# Nanobody design against Veillonella RsfS

The site on the ribosomal silencing factor RsfS from Veillonella posed a mixed chemical problem: aromatic and aliphatic side chains lay close to acidic ones and to exposed backbone. A binder had to cover the nonpolar surface without leaving the nearby polar groups short of partners or water. All structures and changes in binding described here came from computation, not experiment.

Target sequence: MKEKQDIKKITLALAQAGFDKKGTDIEIMDLEGLSSLADYFVLVSASNVKQAQSIADEIEDKGAEEGVTVLHREGYHEGEWILLDFGDIICHVFGGKETRTFYGLEQLWSDAARVEFVGA

Starting nanobody: ELQLVESGGGLVQAGGSLTVSCAASGFTFRLYSVGWSRQAPGKERELVAMITDVLIPNYADTVEGRFTISRDNAKNTLYLQMNSLKPEDTAMYYCVAVRLYVAGERFRLSQYWGQGTQVTVSG

Predicted complex (target, then binder):
């Protein structure tokens, strides 16, 4: 059984991968007490569809390096909202800076605590 | 199975008004966030308005104050009232439906797009 701290370390690595590909407004939501299906959401904004796809690719590659694989991926072709399911961690990549405000994900999960992320 | 069909596009003079509609079928409309995206020739698509399944609307800065989004869940229909139209609003307007949900004990993302309706603003 993976410990929550081990999952958090992987989550931070995935967020860093998004940062390395110039993703912006990176947020990590802790789902403790809100859902049993995952421990964390990672949110990353891209400036366009191509960058969103590039960020998703980098996050997936980083997951493989950390020993986690994508169980399924949705929205990659369209690039407006890409979901990468790593099991305990769900990464959301948005193909425009305003797109995630429009979809309301942060409002829907506003009770989730935020994990501090500072890209290096 | 899921269908989104836009209608109401056309030619309108600058400063004028137009309403576009989107009829949805083949799914439970009230569970989706629904909205409008537009694309002008040679430009990237942009979301202009979205209304959530709990009826919270959001607008792009370029249309706020001029456009009003609404939905009628009993008729499975989405509307966009466009006022004070400018030539820059000329585009193909697409209906979009999106839902983050749970199936098979996994988070899933469903996204669907219509074929679009053309809005042309002259002058």
């Amino acid at each position: 059984m993976k410990e929550k701290q081990d999952i958090k370390k992987i989550t931070l690595a995935l967020a860093q991968a998004g940062f390395d590909k110039k993703g912006t407004d990176i947020e990590i939501m802790d789902l403790e007490g809100l859902s049993s299906l995952a421990d964390y959401f990672v949110l990353v904004s891209a400036s366009n569809v191509k960058q969103a796809q590039s960020i998703a690719d980098e996050i997936e590659d980083k997951g493989a390096e950390e020993g986690v694989t994508v169980l399924h991926r949705e929205g990659y072709h369209e690039g407006e909202w890409i979901l990468l399911d790593f099991g305990d961690i769900i990464c959301h990549v948005f193909g425009g800076k305003e797109t995630r405000t429009f979809y309301g994900l942060e409002q829907l999960w506003s009770d989730a605590a935020r994990v501090e992320f500072v890209g290096a | 199975e899921l269908q989104l069909v836009e209608s109401g596009g056309g030619l309108v003079q600058a400063g004028g008004s137009l309403t576009v509609s989107c009829a949805a079928s083949g799914f439970t409309f009230r569970l989706y966030s629904v909205g409008w995206s537009r694309q002008a020739p040679g430009k990237e698509r942009e979301l202009v308005a979205m209304i959530t399944d709990v009826l919270i609307p959001n607008y792009a800065d370029t249309v706020e104050g001029r456009f009003t989004i609404s939905r009628d869940n009993a008729k499975n229909t989405l509307y966009l009232q466009m006022n004070s139209l400018k030539p820059e609003d000329t585009a193909m307007y697409y209906c979009v439906a999106v839902r983050l949900y749970v199936a098979g004990e996994r988070f899933r993302l469903s996204q669907y797009w219509g074929q679009g309706t053309q809005v042309t603003v002259s002058g």

Residues were numbered sequentially along each chain, not by an antibody scheme. At the start, the binder's CDR3 lay across target F41, W81, L83 and their neighbours, while binder L47, M50 and N58 gathered around target F102. Each round tested a mutation against the parent, the best design up to that point.

Round 1. F107T, in CDR3, was predicted to be strongly deleterious. The phenylalanine had nestled among target L37, A38, F41, I90 and W109, with its backbone hydrogen-bonded to target H72. The threonine variant could not be placed reliably, probably because a small, polar side chain left this hydrophobic pocket unfilled.

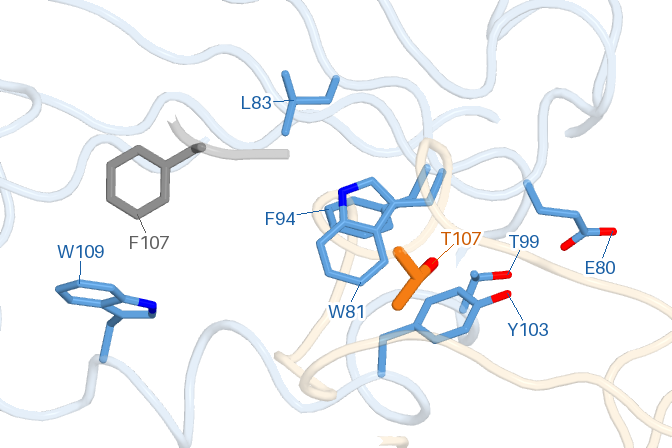
F107T laid onto the parent's pose, with the old side chain gray, the new one orange and target residues, including W81, L83 and W109, blue. In every panel, a dashed line is a polar contact in that particular model; the text counts only contacts that most of the models share.

Round 2. L109V, in CDR3, greatly reduced predicted binding. Valine kept the backbone hydrogen bond to target E74 and the contacts with target W81 and L83, but no longer rested against E74. Its shorter, β-branched shape may have fitted these strands less well, although the modest contact changes did not fully explain so large a loss.

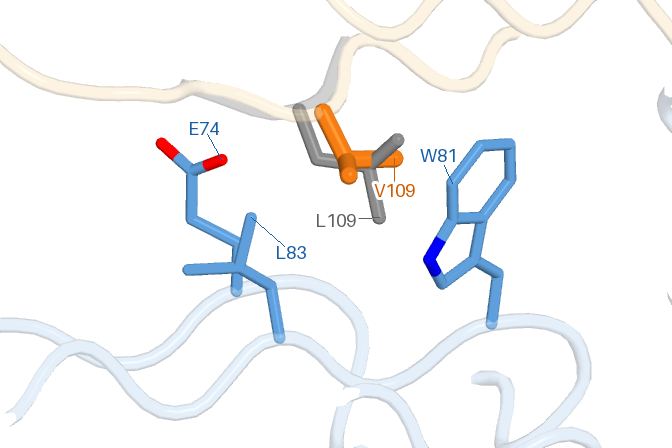
L109V beside target E74, W81 and L83.

Round 3. With N58R, in CDR2, the modelled interface improved, and this variant became the parent. Arginine stayed against target F102 and added a hydrogen bond to the backbone of target T101, plausibly thanks to its longer reach. Binder E44 also met target N48, and binder R106 bonded to the backbone of target L37, so the benefit may not have been purely local.

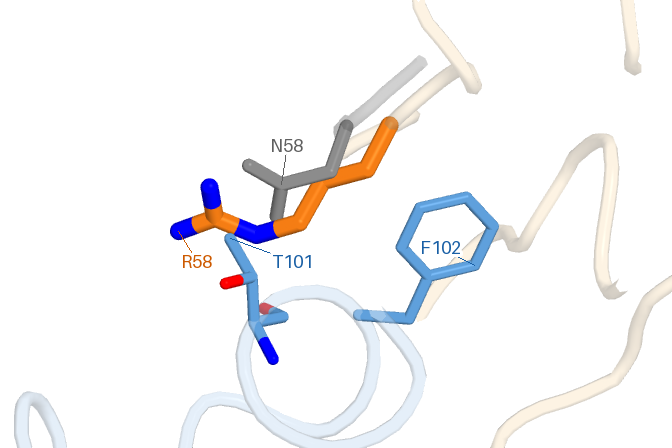
N58R beside target T101 and F102.

Round 4. R108H, in CDR3, was inferior by the score. Arginine had lain against target H72 and E74 and formed a salt bridge with the latter, whereas histidine offered only a hydrogen bond to E74. Binder R106 also lost its hold on target L37 and G87. A shorter, mostly uncharged side chain was probably a poorer partner for the carboxylate.

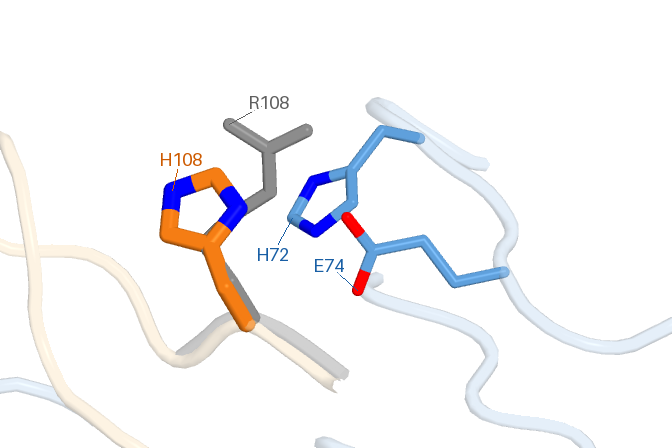
R108H with target H72 and E74.

Round 5. V98L, in CDR3, was predicted to be beneficial and was carried forward with N58R. Valine had touched target W81 and Y103, while leucine touched only Y103. That tyrosine gained a contact with binder S33 and a hydrogen bond with the backbone of binder L100, but parted from binder M50 and L47, the latter now reaching target E98. The gain may have come from this rearrangement more than from the leucine's own packing.

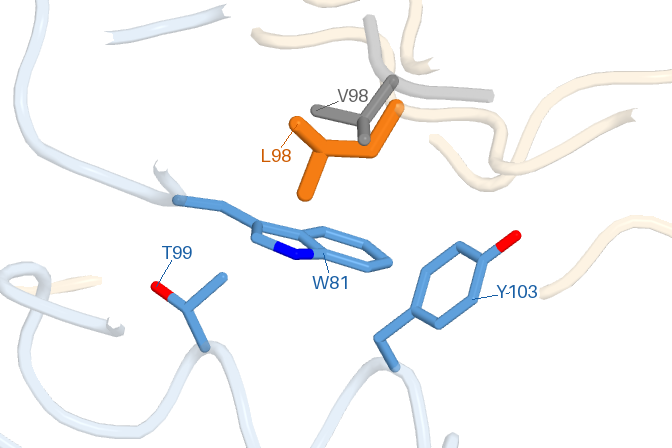
V98L near target W81, T99 and Y103.

Round 6. V102K, in CDR3, reduced predicted binding. Both side chains met target L37, and added contacts from binder R106 and L109 did not compensate. No lost contact explained the result, but a charged, flexible lysine may have been a poorer neighbour for leucine than compact valine was.

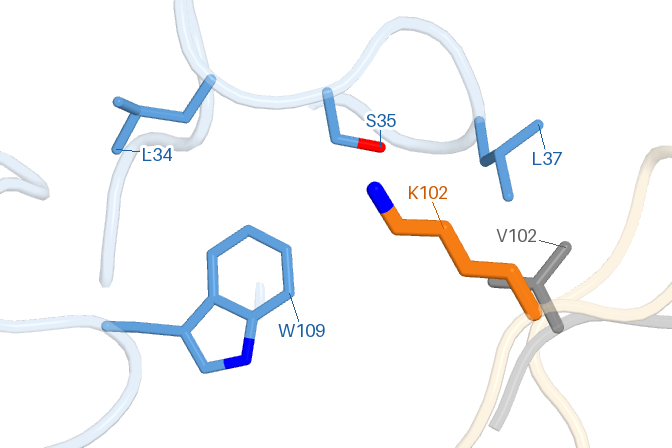
V102K near target L34, S35, L37 and W109.

Round 7. F107W was predicted to be neutral, so the parent kept phenylalanine. Tryptophan preserved the contacts with target F41, I90 and W109 and the backbone bond to H72, but gave up L37 and A38. Binder L100 meanwhile reached target L105. The pocket apparently accepted a larger, mostly nonpolar ring without rewarding it.

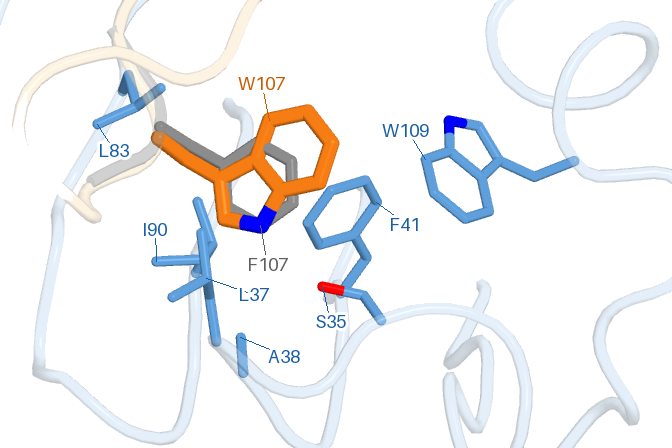
F107W among target L37, A38, F41, I90 and W109.

Round 8. With R106L, in CDR3, the modelled interface deteriorated sharply. Arginine had formed a salt bridge with target D85 and a hydrogen bond to the backbone of target G87. A leucine side chain could supply neither, and the variant had no dependable binding geometry, suggesting that these polar links helped anchor the loop.

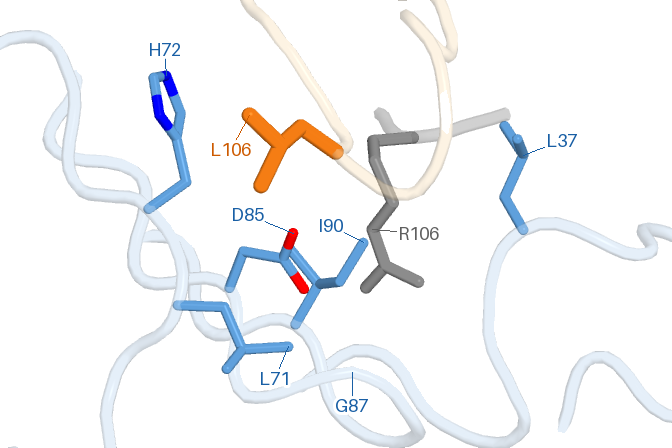
R106L near target L37, H72, D85 and G87.

Round 9. F107Y was far inferior by the score. The parent's ring had sat among target L37, A38, F41, I90 and W109, but with tyrosine the binder's placement became uncertain. Since tryptophan had been tolerated, size alone was an unlikely cause. More probably, the hydroxyl at the ring's tip could not be accommodated in these nonpolar surroundings.

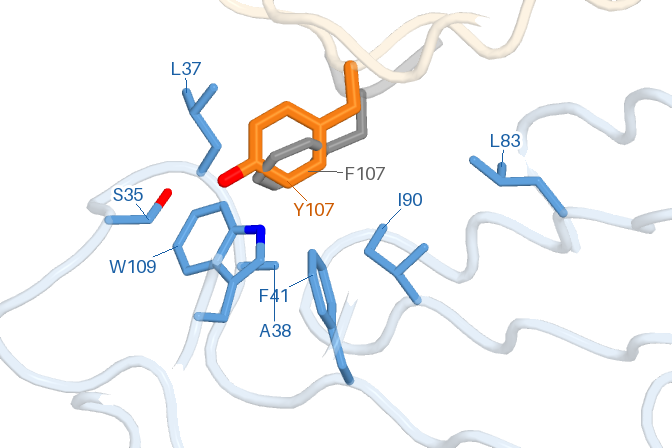
F107Y laid onto the parent's pose, among target L37, A38, F41, I90 and W109.

Round 10. R108S lowered predicted binding by a wide margin. The salt bridge to target E74 and the contact with H72 disappeared, and serine found no lasting partner. Binder L109 also lost its backbone bond to E74, and binder Q111 its packing against target E78. Arginine, histidine and serine thus ranked in order of how well they engaged E74, which suggested that this pairing mattered.

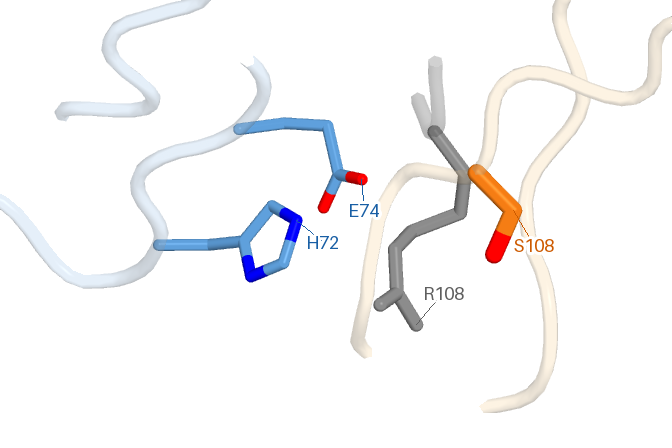
R108S with target H72 and E74.

Round 11. Y59R, in CDR2, left predicted binding essentially unchanged and was not kept. Either residue only grazed target F102, so the position probably lay too far out for its chemistry to matter much. Binder L98 picked up a contact with target W81, without evident benefit.

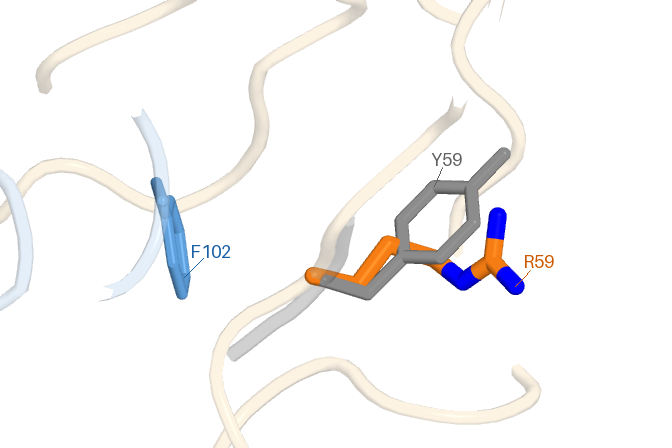
Y59R near target F102.

Round 12. L100F, in CDR3, improved predicted binding and joined N58R and V98L in the parent. Leucine had contacted target F41, W81, H92 and Y103, with a backbone hydrogen bond to Y103. Phenylalanine retained all of these and also reached target L83, L105 and W109. The broader ring appeared to fill an aromatic-rich hollow that leucine had only partly occupied.

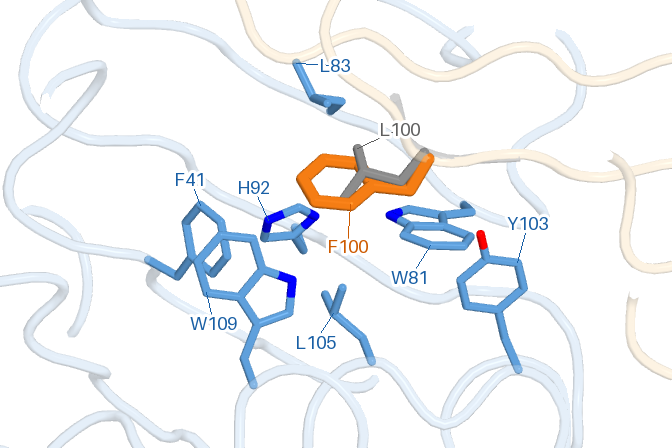
L100F among target F41, W81, L83, H92, Y103, L105 and W109.

Round 13. R99K, in CDR3, was predicted to be highly deleterious. Arginine had only brushed target Y103, yet the lysine variant yielded no trustworthy model of the complex despite keeping the charge. Contacts with the target did not explain this. Arginine may have supported the shape of CDR3 itself.

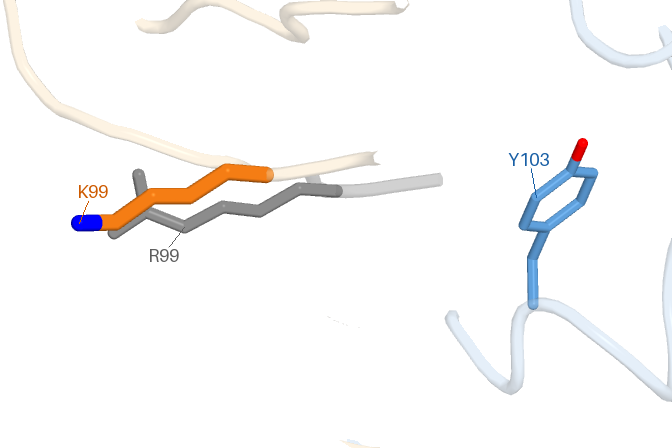
R99K near target Y103.

Round 14. V102I made the modelled interface deteriorate markedly. Isoleucine still met target L37, but the binder shifted, and target Y103 lost its contacts with binder S33 and F100, including the backbone hydrogen bond. Together with the lysine result, this suggested that the position had little tolerance for side chains larger than valine, even nonpolar ones.

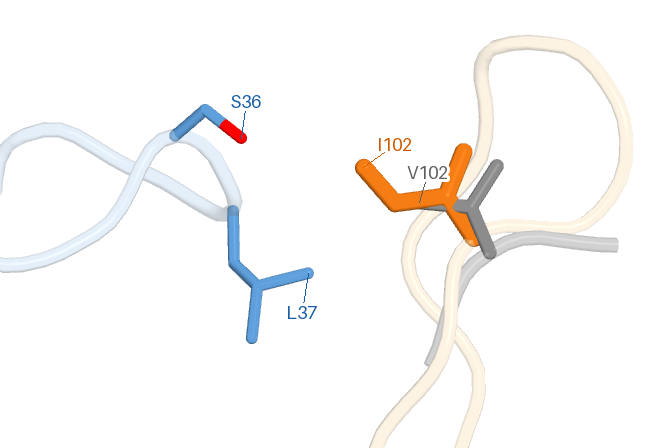
V102I near target S36 and L37, with the parent laid onto the variant's pose.

Round 15. E105N, in CDR3, was neutral in the prediction and was not adopted. Glutamate and asparagine each made only glancing contact with target L37, so the negative charge seemed to contribute little either way.

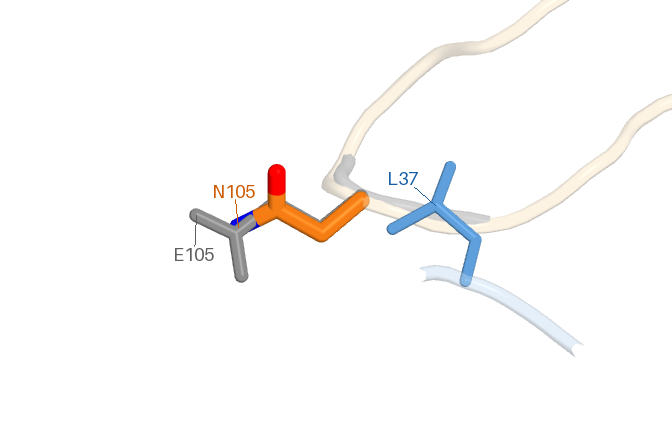
E105N near target L37.

Round 16. L109D severely reduced predicted binding. Leucine had covered target W81 and L83 while its backbone bonded to target E74, and the aspartate variant settled into no convincing position. A carboxylate here would probably have been both shielded from water by nonpolar residues and repelled by E74.

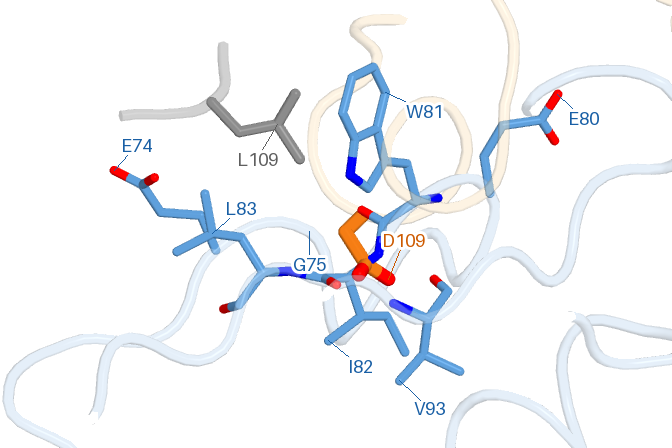
L109D laid onto the parent's pose, near target E74, E80, W81 and L83.

The best design overall came from round 12 and carried N58R, V98L and L100F. It was far superior to the starting nanobody by the score, and its interface was predicted with confidence.

Final nanobody: ELQLVESGGGLVQAGGSLTVSCAASGFTFRLYSVGWSRQAPGKERELVAMITDVLIPRYADTVEGRFTISRDNAKNTLYLQMNSLKPEDTAMYYCVALRFYVAGERFRLSQYWGQGTQVTVSG

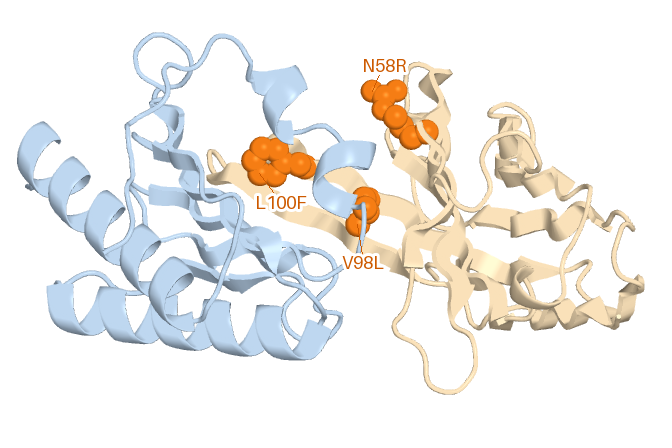
The whole final complex, with the target pale blue, the binder pale orange and the side chains changed by N58R, V98L and L100F as orange spheres.

The predictions favored a binder whose CDR3 supplied a closely fitted hydrophobic core. That meant phenylalanine at binder position 100 for the hollow lined by target W81, Y103 and W109, phenylalanine or tryptophan at 107 against target F41 and I90, and leucine at 109 over target W81 and L83. Beside this core, leucine was preferred at binder position 98, next to target Y103, and valine at 102, next to target L37.

Around the core, the models favored arginine: binder R106 for target D85, R108 for target E74, and R58 against target F102, although its bond to target T101 was absent from the final model. Binder R99 was also worth keeping despite its scant contact, whereas positions 59 and 105 each tolerated the one mutation tried. The changes to avoid, by these predictions, were threonine or tyrosine at 107, a shorter or acidic side chain at 109, added bulk at 102, and loss of the CDR3 arginines.